The target was a DUF5615 domain-containing protein.

Target sequence: MKIVRYSELGNHVREEMKGARWILLHQDELQDALGALMFAELDGVLVAVDHRGSIPDDGLWRRAVHLLLVSSDLDADEIRLKTGITKVVAGDDTSLEEHLW

Starting minibinder sequence: SEEEEEEAKEALRELRDKFYEEWLEVVKKFREAGISLDEMNESLYEFMQAYKKKTREYLENGGDLEDLLEVLREEWNELIDEFEEILQ

Co-folded model of the target and the binder:
């Protein structure tokens, strides 16, 4: 399965994401990546976000996010129910790659 | 015809690319102003869903390409006006 890390993309973001099953984001990249994804014509691509640096809030990003990784001191089930995100994982000693499907 | 369909796809792609460039300029202005992109991305999402729907309907059912391109440009310009209003 093709996995793309948004932080490693160059100047042609839309073209470099083509064919990906997963786009991996850090929370600081989320607002930029959401716009780029909308223009990239990537139907069926899944988005995973490492959001351990802050408490997730409400926003558009929850419509586009399929996997959310949050700090271990947060309640993953509560966040999943509030946001509707398919999978929420709370953990400090793990990575997004370990939870992809 | 296949030739007409390919010309339409290219025209739509060119328009989408122009919208992307215009969006990048708006993002730059939001960042310089210190404004969150959240509301902009919400409105952009709704526009892109409409864009995809209208494009799909045209490719499946046919119609007037210039009318479609004009409608999409008009709707995009209204969205850009909304973004510029936020910057005010």
């Amino acid at each position: 399965m093709k996995i793309v890390r948004y932080s490693e993309l160059g100047n042609h973001v839309r073209e470099e994401m083509k064919g990906a099953r997963w786009i991996l984001l850090h929370q600081d990249e989320l607002q930029d990546a959401l716009g780029a994804l909308m223009f990239a014509e990537l139907d069926g691509v899944l988005v995973a976000v490492d959001h351990r640096g802050s408490i997730p809030d409400d926003g558009l990003w929850r419509r586009a996010v399929h996997l959310l990784l949050v700090s271990s001191d947060l309640d993953a089930d509560e966040i999943r129910l509030k946001t509707g995100i398919t999978k929420v994982v709370a953990g400090d000693d793990t990575s997004l790659e370990e939870h992809l499907w | 015809s296949e030739e007409e369909e390919e010309e339409a796809k290219e025209a739509l792609r060119e328009l989408r690319d122009k919208f992307y460039e215009e969006w990048l300029e708006v993002v730059k202005k939001f960042r310089e102003a210190g404004i969150s992109l959240d509301e902009m991305n919400e409105s952009l999402y709704e526009f892109m869903q409409a864009y995809k729907k209208k494009t799909r309907e045209y490719l499946e059912n046919g119609g007037d390409l210039e009318d479609l391109l004009e409608v999409l440009r008009e709707e995009w310009n209204e969205l850009i006006d909304e973004f510029e209003e936020i910057l005010q």

All structures and binding outcomes here were predicted by computer rather than measured.

## Design 1: F19R

The model indicated that F19R, in the binder's first helix, weakened the interface with the target. F19 had only grazed target F39, whereas the arginine packed against it, and binder Y51 gained a hydrogen bond to target E41. These added contacts did not explain the decline, although a positive charge beside a hydrophobic ring may have been costly to strip of water. The starting binder remained the parent sequence, the best so far and the basis for the next change.

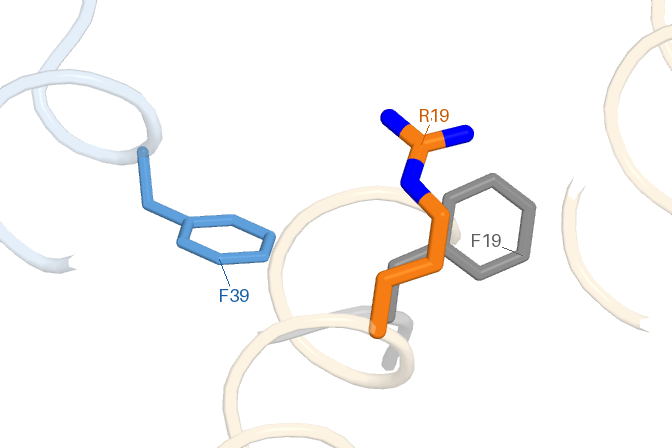
F19R beside target F39, with the old side chain in gray, the new one in orange and the target's residue in blue. Dashes in these pictures mark polar contacts in a single prediction; the text counts only contacts that most of the models share.

## Design 2: L44F

L44F, in the binder's second helix, was expected to lower affinity for the target sharply. L44 had rested against target M38 and F39, but with phenylalanine the complex could not be modelled with confidence, so no new contacts could be assigned. The larger, rigid ring plausibly did not fit the space that leucine occupied. The change was dropped.

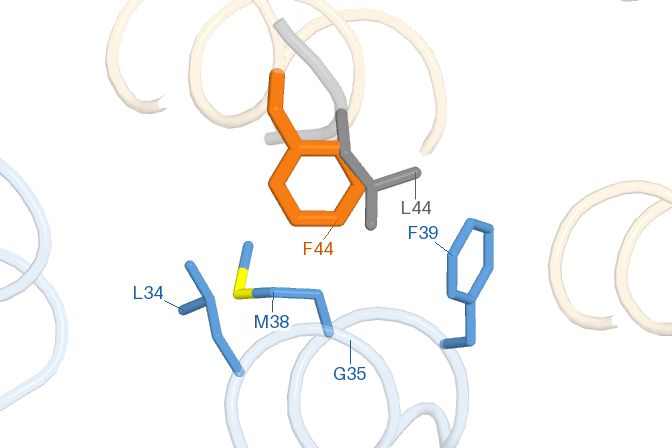
L44F with target L34, G35, M38 and F39.

## Design 3: F19M

With F19M in the first helix, predicted affinity for the target was maintained. The flexible, uncharged methionine packed against target F39, which phenylalanine had scarcely reached. Closer contact with that ring was evidently not enough to bring a benefit, and the parent sequence kept F19.

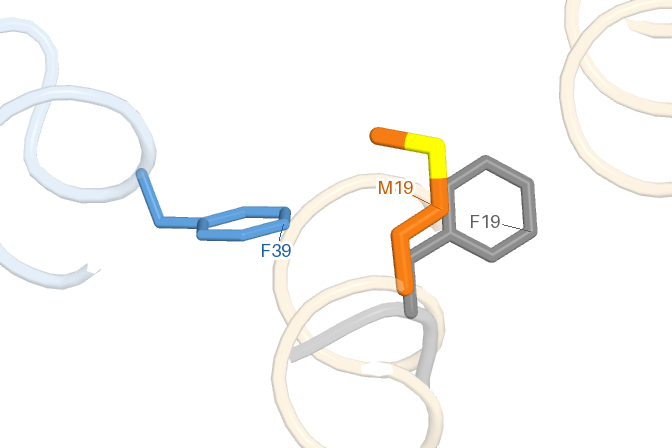
F19M next to target F39.

## Design 4: R31K

When R31K was applied to the binder's first helix, predicted binding went up. Arginine and lysine each formed a salt bridge with target D32, so the contacts did not account for the difference. Lysine's compact charged group may have met the carboxylate more comfortably than arginine's broad one. K31 became part of the parent sequence.

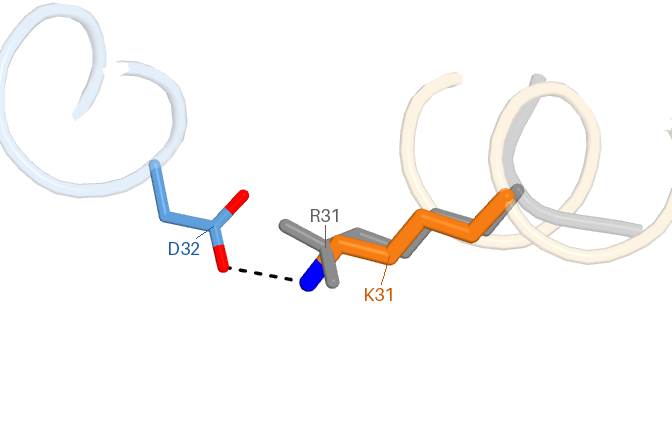
R31K with target D32.

## Design 5: F19N

The modelled grip of the F19N variant on the target neither tightened nor loosened. Like phenylalanine, asparagine made only glancing contact with target F39. That a small polar residue could replace a large aromatic one suggested that this first-helix position contributed little to the interface. The parent sequence was unchanged.

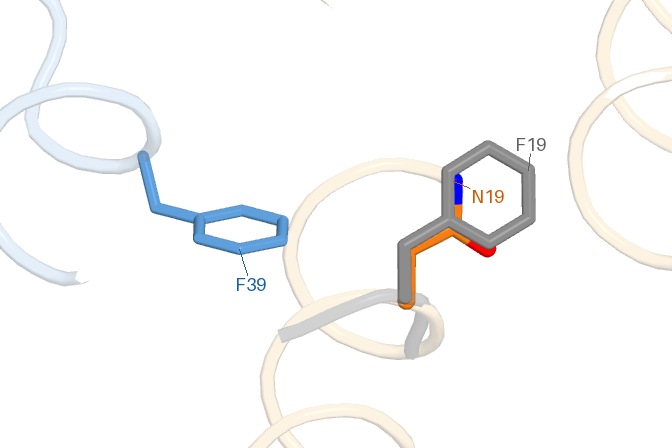
F19N near target F39.

## Design 6: L37A

According to the model, L37A in the second helix weakened the interface. L37 had packed against target Q31 and made a backbone hydrogen bond to it, and alanine kept only the packing. Binder D38 and N41 also lost their hydrogen bonds to Q31, while D38 came near the like charge of target D57.

New packing of binder F19 against target F39 and binder Y20 against target A36 did not compensate. Leucine's bulk may have held this end of the helix in position for its polar contacts, and it stayed in the parent sequence.

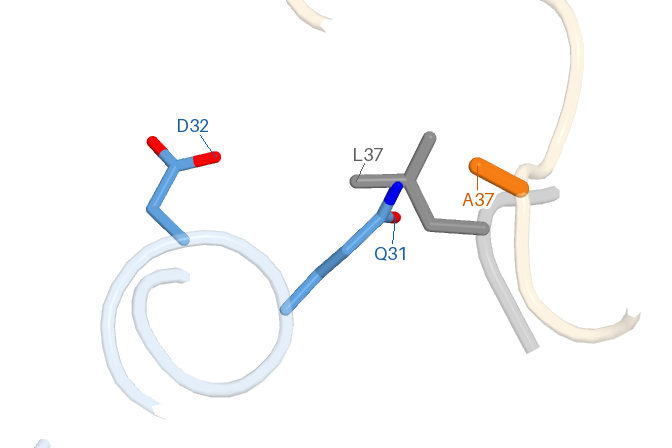
L37A with target Q31 and D32.

## Design 7: N41L

N41L, also in the second helix, was expected to raise affinity for the target. Asparagine had hydrogen-bonded to the backbone of target Q31, whereas leucine lay against target Q31 and L60. Elsewhere, binder Y20 gained contact with target A36, binder L37 lost its backbone hydrogen bond to target Q31, and binder Y45 left target L60.

Covering nonpolar surface was probably worth more here than the hydrogen bonds surrendered, since polar groups must give up bonds to water before pairing with each other. L41 joined K31 in the parent sequence.

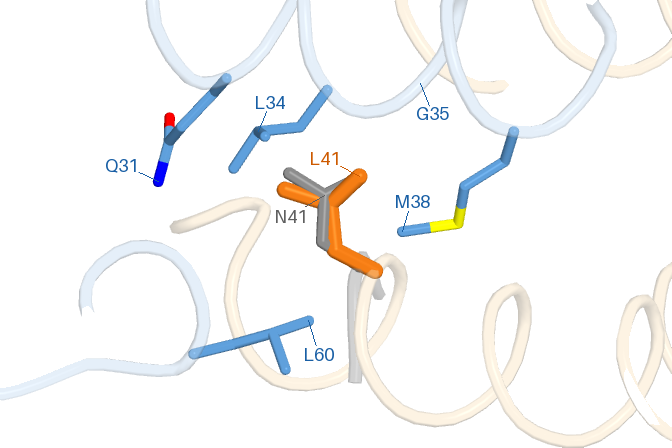
N41L among target Q31, L34, G35, M38 and L60.

## Design 8: L41Y

With L41Y at the same position, predicted affinity worsened. Tyrosine retained leucine's contacts with target Q31 and L60, reached target L34 and hydrogen-bonded to the Q31 backbone. Binder D38, however, lost its own hydrogen bond to Q31. The ring may have been too bulky to settle without disturbing its neighbours, and the parent sequence kept leucine.

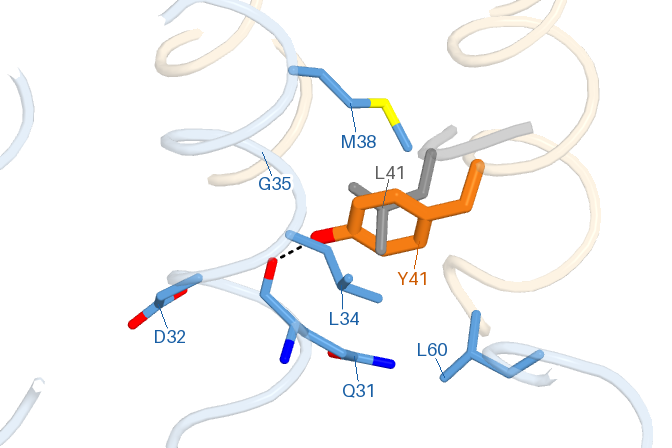
L41Y among target Q31, D32, L34, G35, M38 and L60.

## Design 9: D38S

When D38S was applied to the second helix, computed binding stayed about level. Serine hydrogen-bonded to target Q31 as aspartate had, and binder Y45 regained contact with target L60. A neutral hydroxyl apparently served as well as a carboxylate beside the uncharged glutamine. The change was not carried forward.

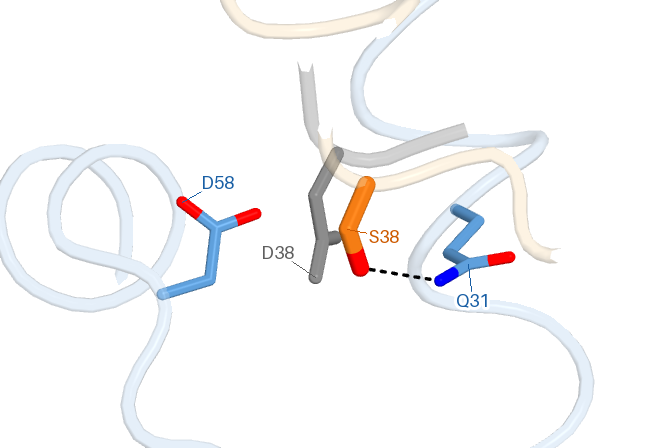
D38S with target Q31 and D58.

## Design 10: L41V

The predicted grip on the target loosened with L41V in the second helix. Valine still touched target Q31 but exchanged leucine's contact with target L60 for one with L34. Binder Y45 picked up L60, while binder E42 lost a salt bridge with target R63. Hydrophobic character alone seemed insufficient, perhaps because the shorter side chain lacked leucine's reach. L41 was retained.

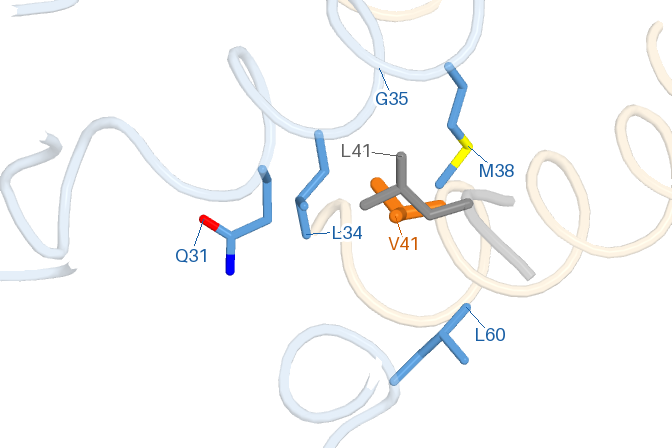
L41V with target Q31, L34, G35, M38 and L60.

## Design 11: L37V

The model found that L37V, in the second helix, weakened the interface. Both side chains packed against target Q31, and the contacts offered no explanation. As with alanine, a shorter side chain may have covered the glutamine less well; valine is also less suited to helices than leucine. The parent sequence stayed as it was.

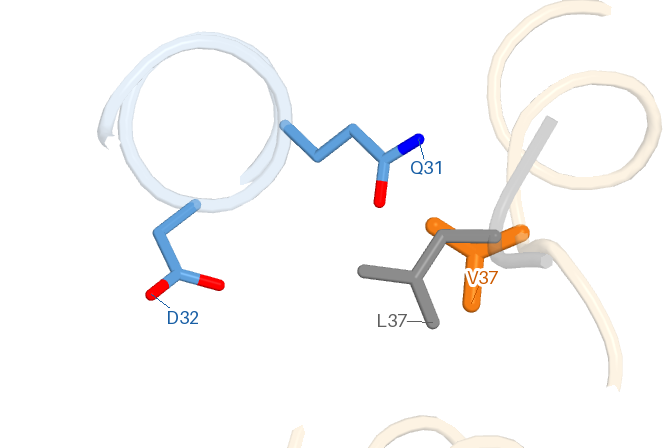
L37V beside target Q31 and D32.

## Design 12: R16Y

R16Y, in the binder's first helix, was expected to lower affinity for the target. Arginine had lain against target F39 and E41 and formed a salt bridge with the latter. Tyrosine preserved the packing and hydrogen-bonded to the backbone of target M38 and F39, but could not replace the charge pair. This acidic part of the target appeared to prefer a positive partner, and R16 was kept.

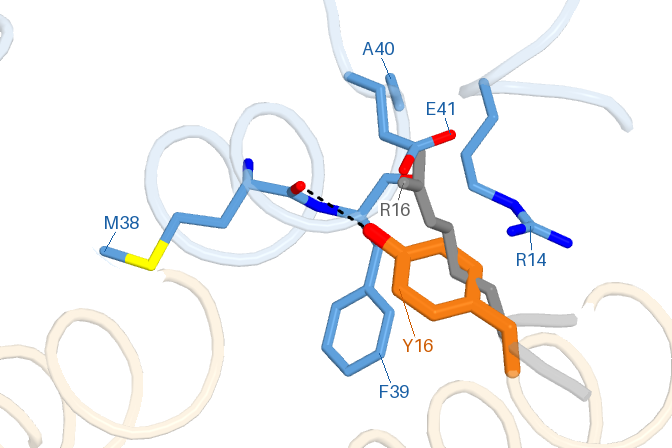
R16Y with target R14, M38, F39, A40 and E41.

## Design 13: L41F

After L41F in the second helix, computed affinity worsened. Phenylalanine contacted target Q31 and L34 where leucine had contacted Q31 and L60, and binder D38 lost its hydrogen bond to Q31, just as it had with tyrosine. Both rings and the smaller valine had now fallen short of leucine, which pointed to a preference for a particular size and shape. The change was discarded.

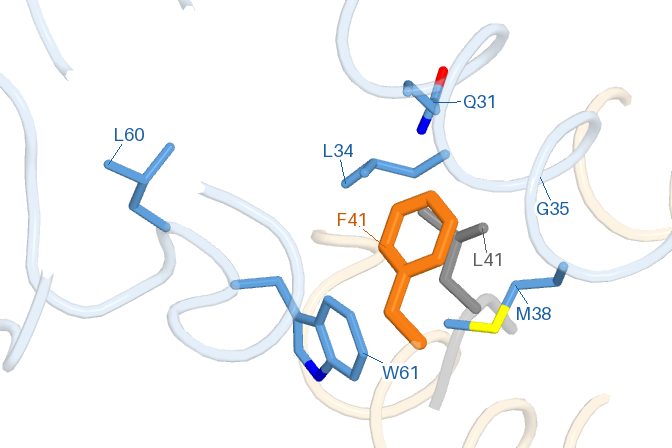
L41F among target Q31, L34, G35, M38, L60 and W61.

## Design 14: Y20F

When Y20F was applied to the first helix, predicted binding went down. Either ring packed against target R14, A36 and F39, and the only contact lost was elsewhere, the salt bridge between binder E42 and target R63. The local contacts did not reveal why the hydroxyl mattered, though it may have suited the polar surroundings of R14. Y20 remained in the parent sequence.

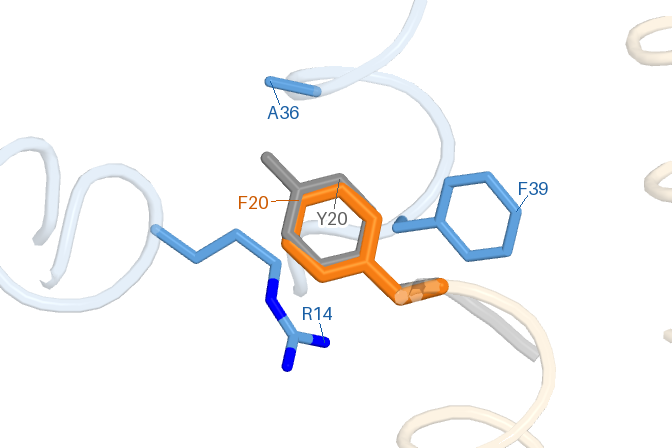
Y20F with target R14, A36 and F39.

## Design 15: L37D

The modelled grip of the L37D variant on the target loosened. Aspartate at this second-helix position hardly reached target Q31, against which leucine had packed, and binder D38 lost its hydrogen bond there. Binder W23 gained contacts with target Q31 and D32, and binder M40 with Q31, without making up the deficit.

All three shorter replacements had fared worse, consistent with a role for leucine's nonpolar bulk. A negative charge near target D32 may have added to the cost here. L37 was retained.

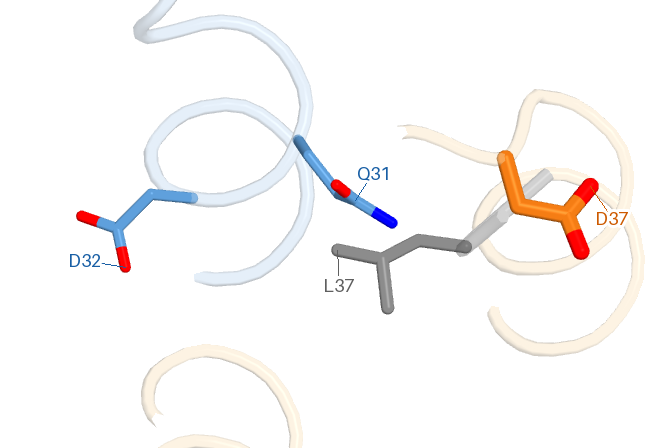
L37D near target Q31 and D32.

## Design 16: M48I

The model indicated that M48I, in the second helix, strengthened the interface with the target. Isoleucine kept methionine's contacts with target M38 and F39 and added target L42, against which binder R16 and Y51 now also packed. R16 switched its salt bridge from target E41 to D43, while binder L37 lost its packing and binder D38 its hydrogen bond with target Q31.

The branched, less flexible side chain seemed to favor a shifted pose, which covered more hydrophobic surface around L42 at the expense of contacts around Q31. The change was kept.

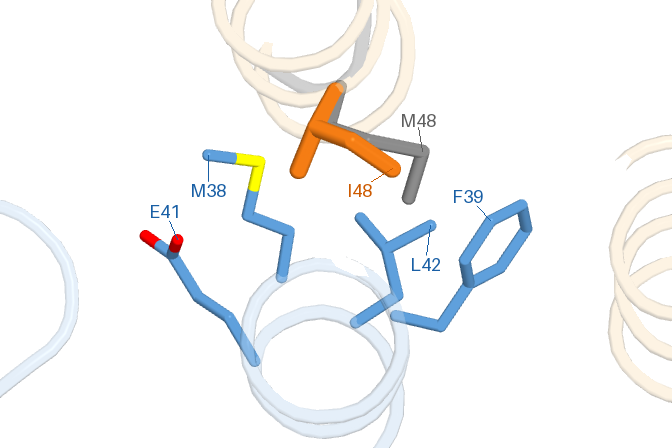
M48I with target M38, F39, E41 and L42, the old binder laid onto the new pose.

## What the predictions favored

The best design combined R31K, N41L and M48I, and was predicted to bind far better than the starting minibinder, with a confidently modelled interface.

Final sequence: SEEEEEEAKEALRELRDKFYEEWLEVVKKFKEAGISLDEMLESLYEFIQAYKKKTREYLENGGDLEDLLEVLREEWNELIDEFEEILQ

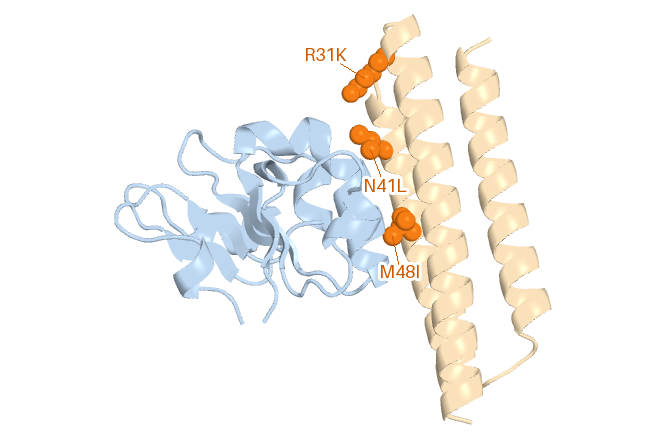
The whole final complex, with the target in pale blue, the binder in pale orange and the side chains changed by R31K, N41L and M48I as orange spheres.

The predictions favored a binder that closely covered the target's hydrophobic helical surface around M38 and F39. In the final complex, binder F19, Y20, W23, L44, I48 and W76 gathered around target F39, while binder L44, Y45 and I48 covered target M38. Binder L41, now against target L34, extended this patch on one side, and binder R16, I48 and Y51 met target L42 on the other. Among the side chains compared, leucine was preferred at binder positions 37, 41 and 44, isoleucine at 48 and tyrosine at 20, although L37 was tested only before it lost its packing against target Q31.

Complementary charges bordered this core. Binder R16, K31 and K52 paired with target D43, D32 and E41, respectively, and binder D17 and E42 with target R14 and R63. Of these binder positions only 16 and 31 were varied, with arginine favored over tyrosine at the first and lysine over arginine at the second. Binder position 19 tolerated methionine or asparagine, and position 38 accepted serine.

In the binder, the predictions argued against arginine at 19, shorter side chains at 37, valine or aromatic rings at 41, loss of the charge at 16 or the hydroxyl at 20, and above all phenylalanine at 44. They favored well-fitted nonpolar side chains within a rim of paired charges, and did not reliably reward extra bulk or additional contacts.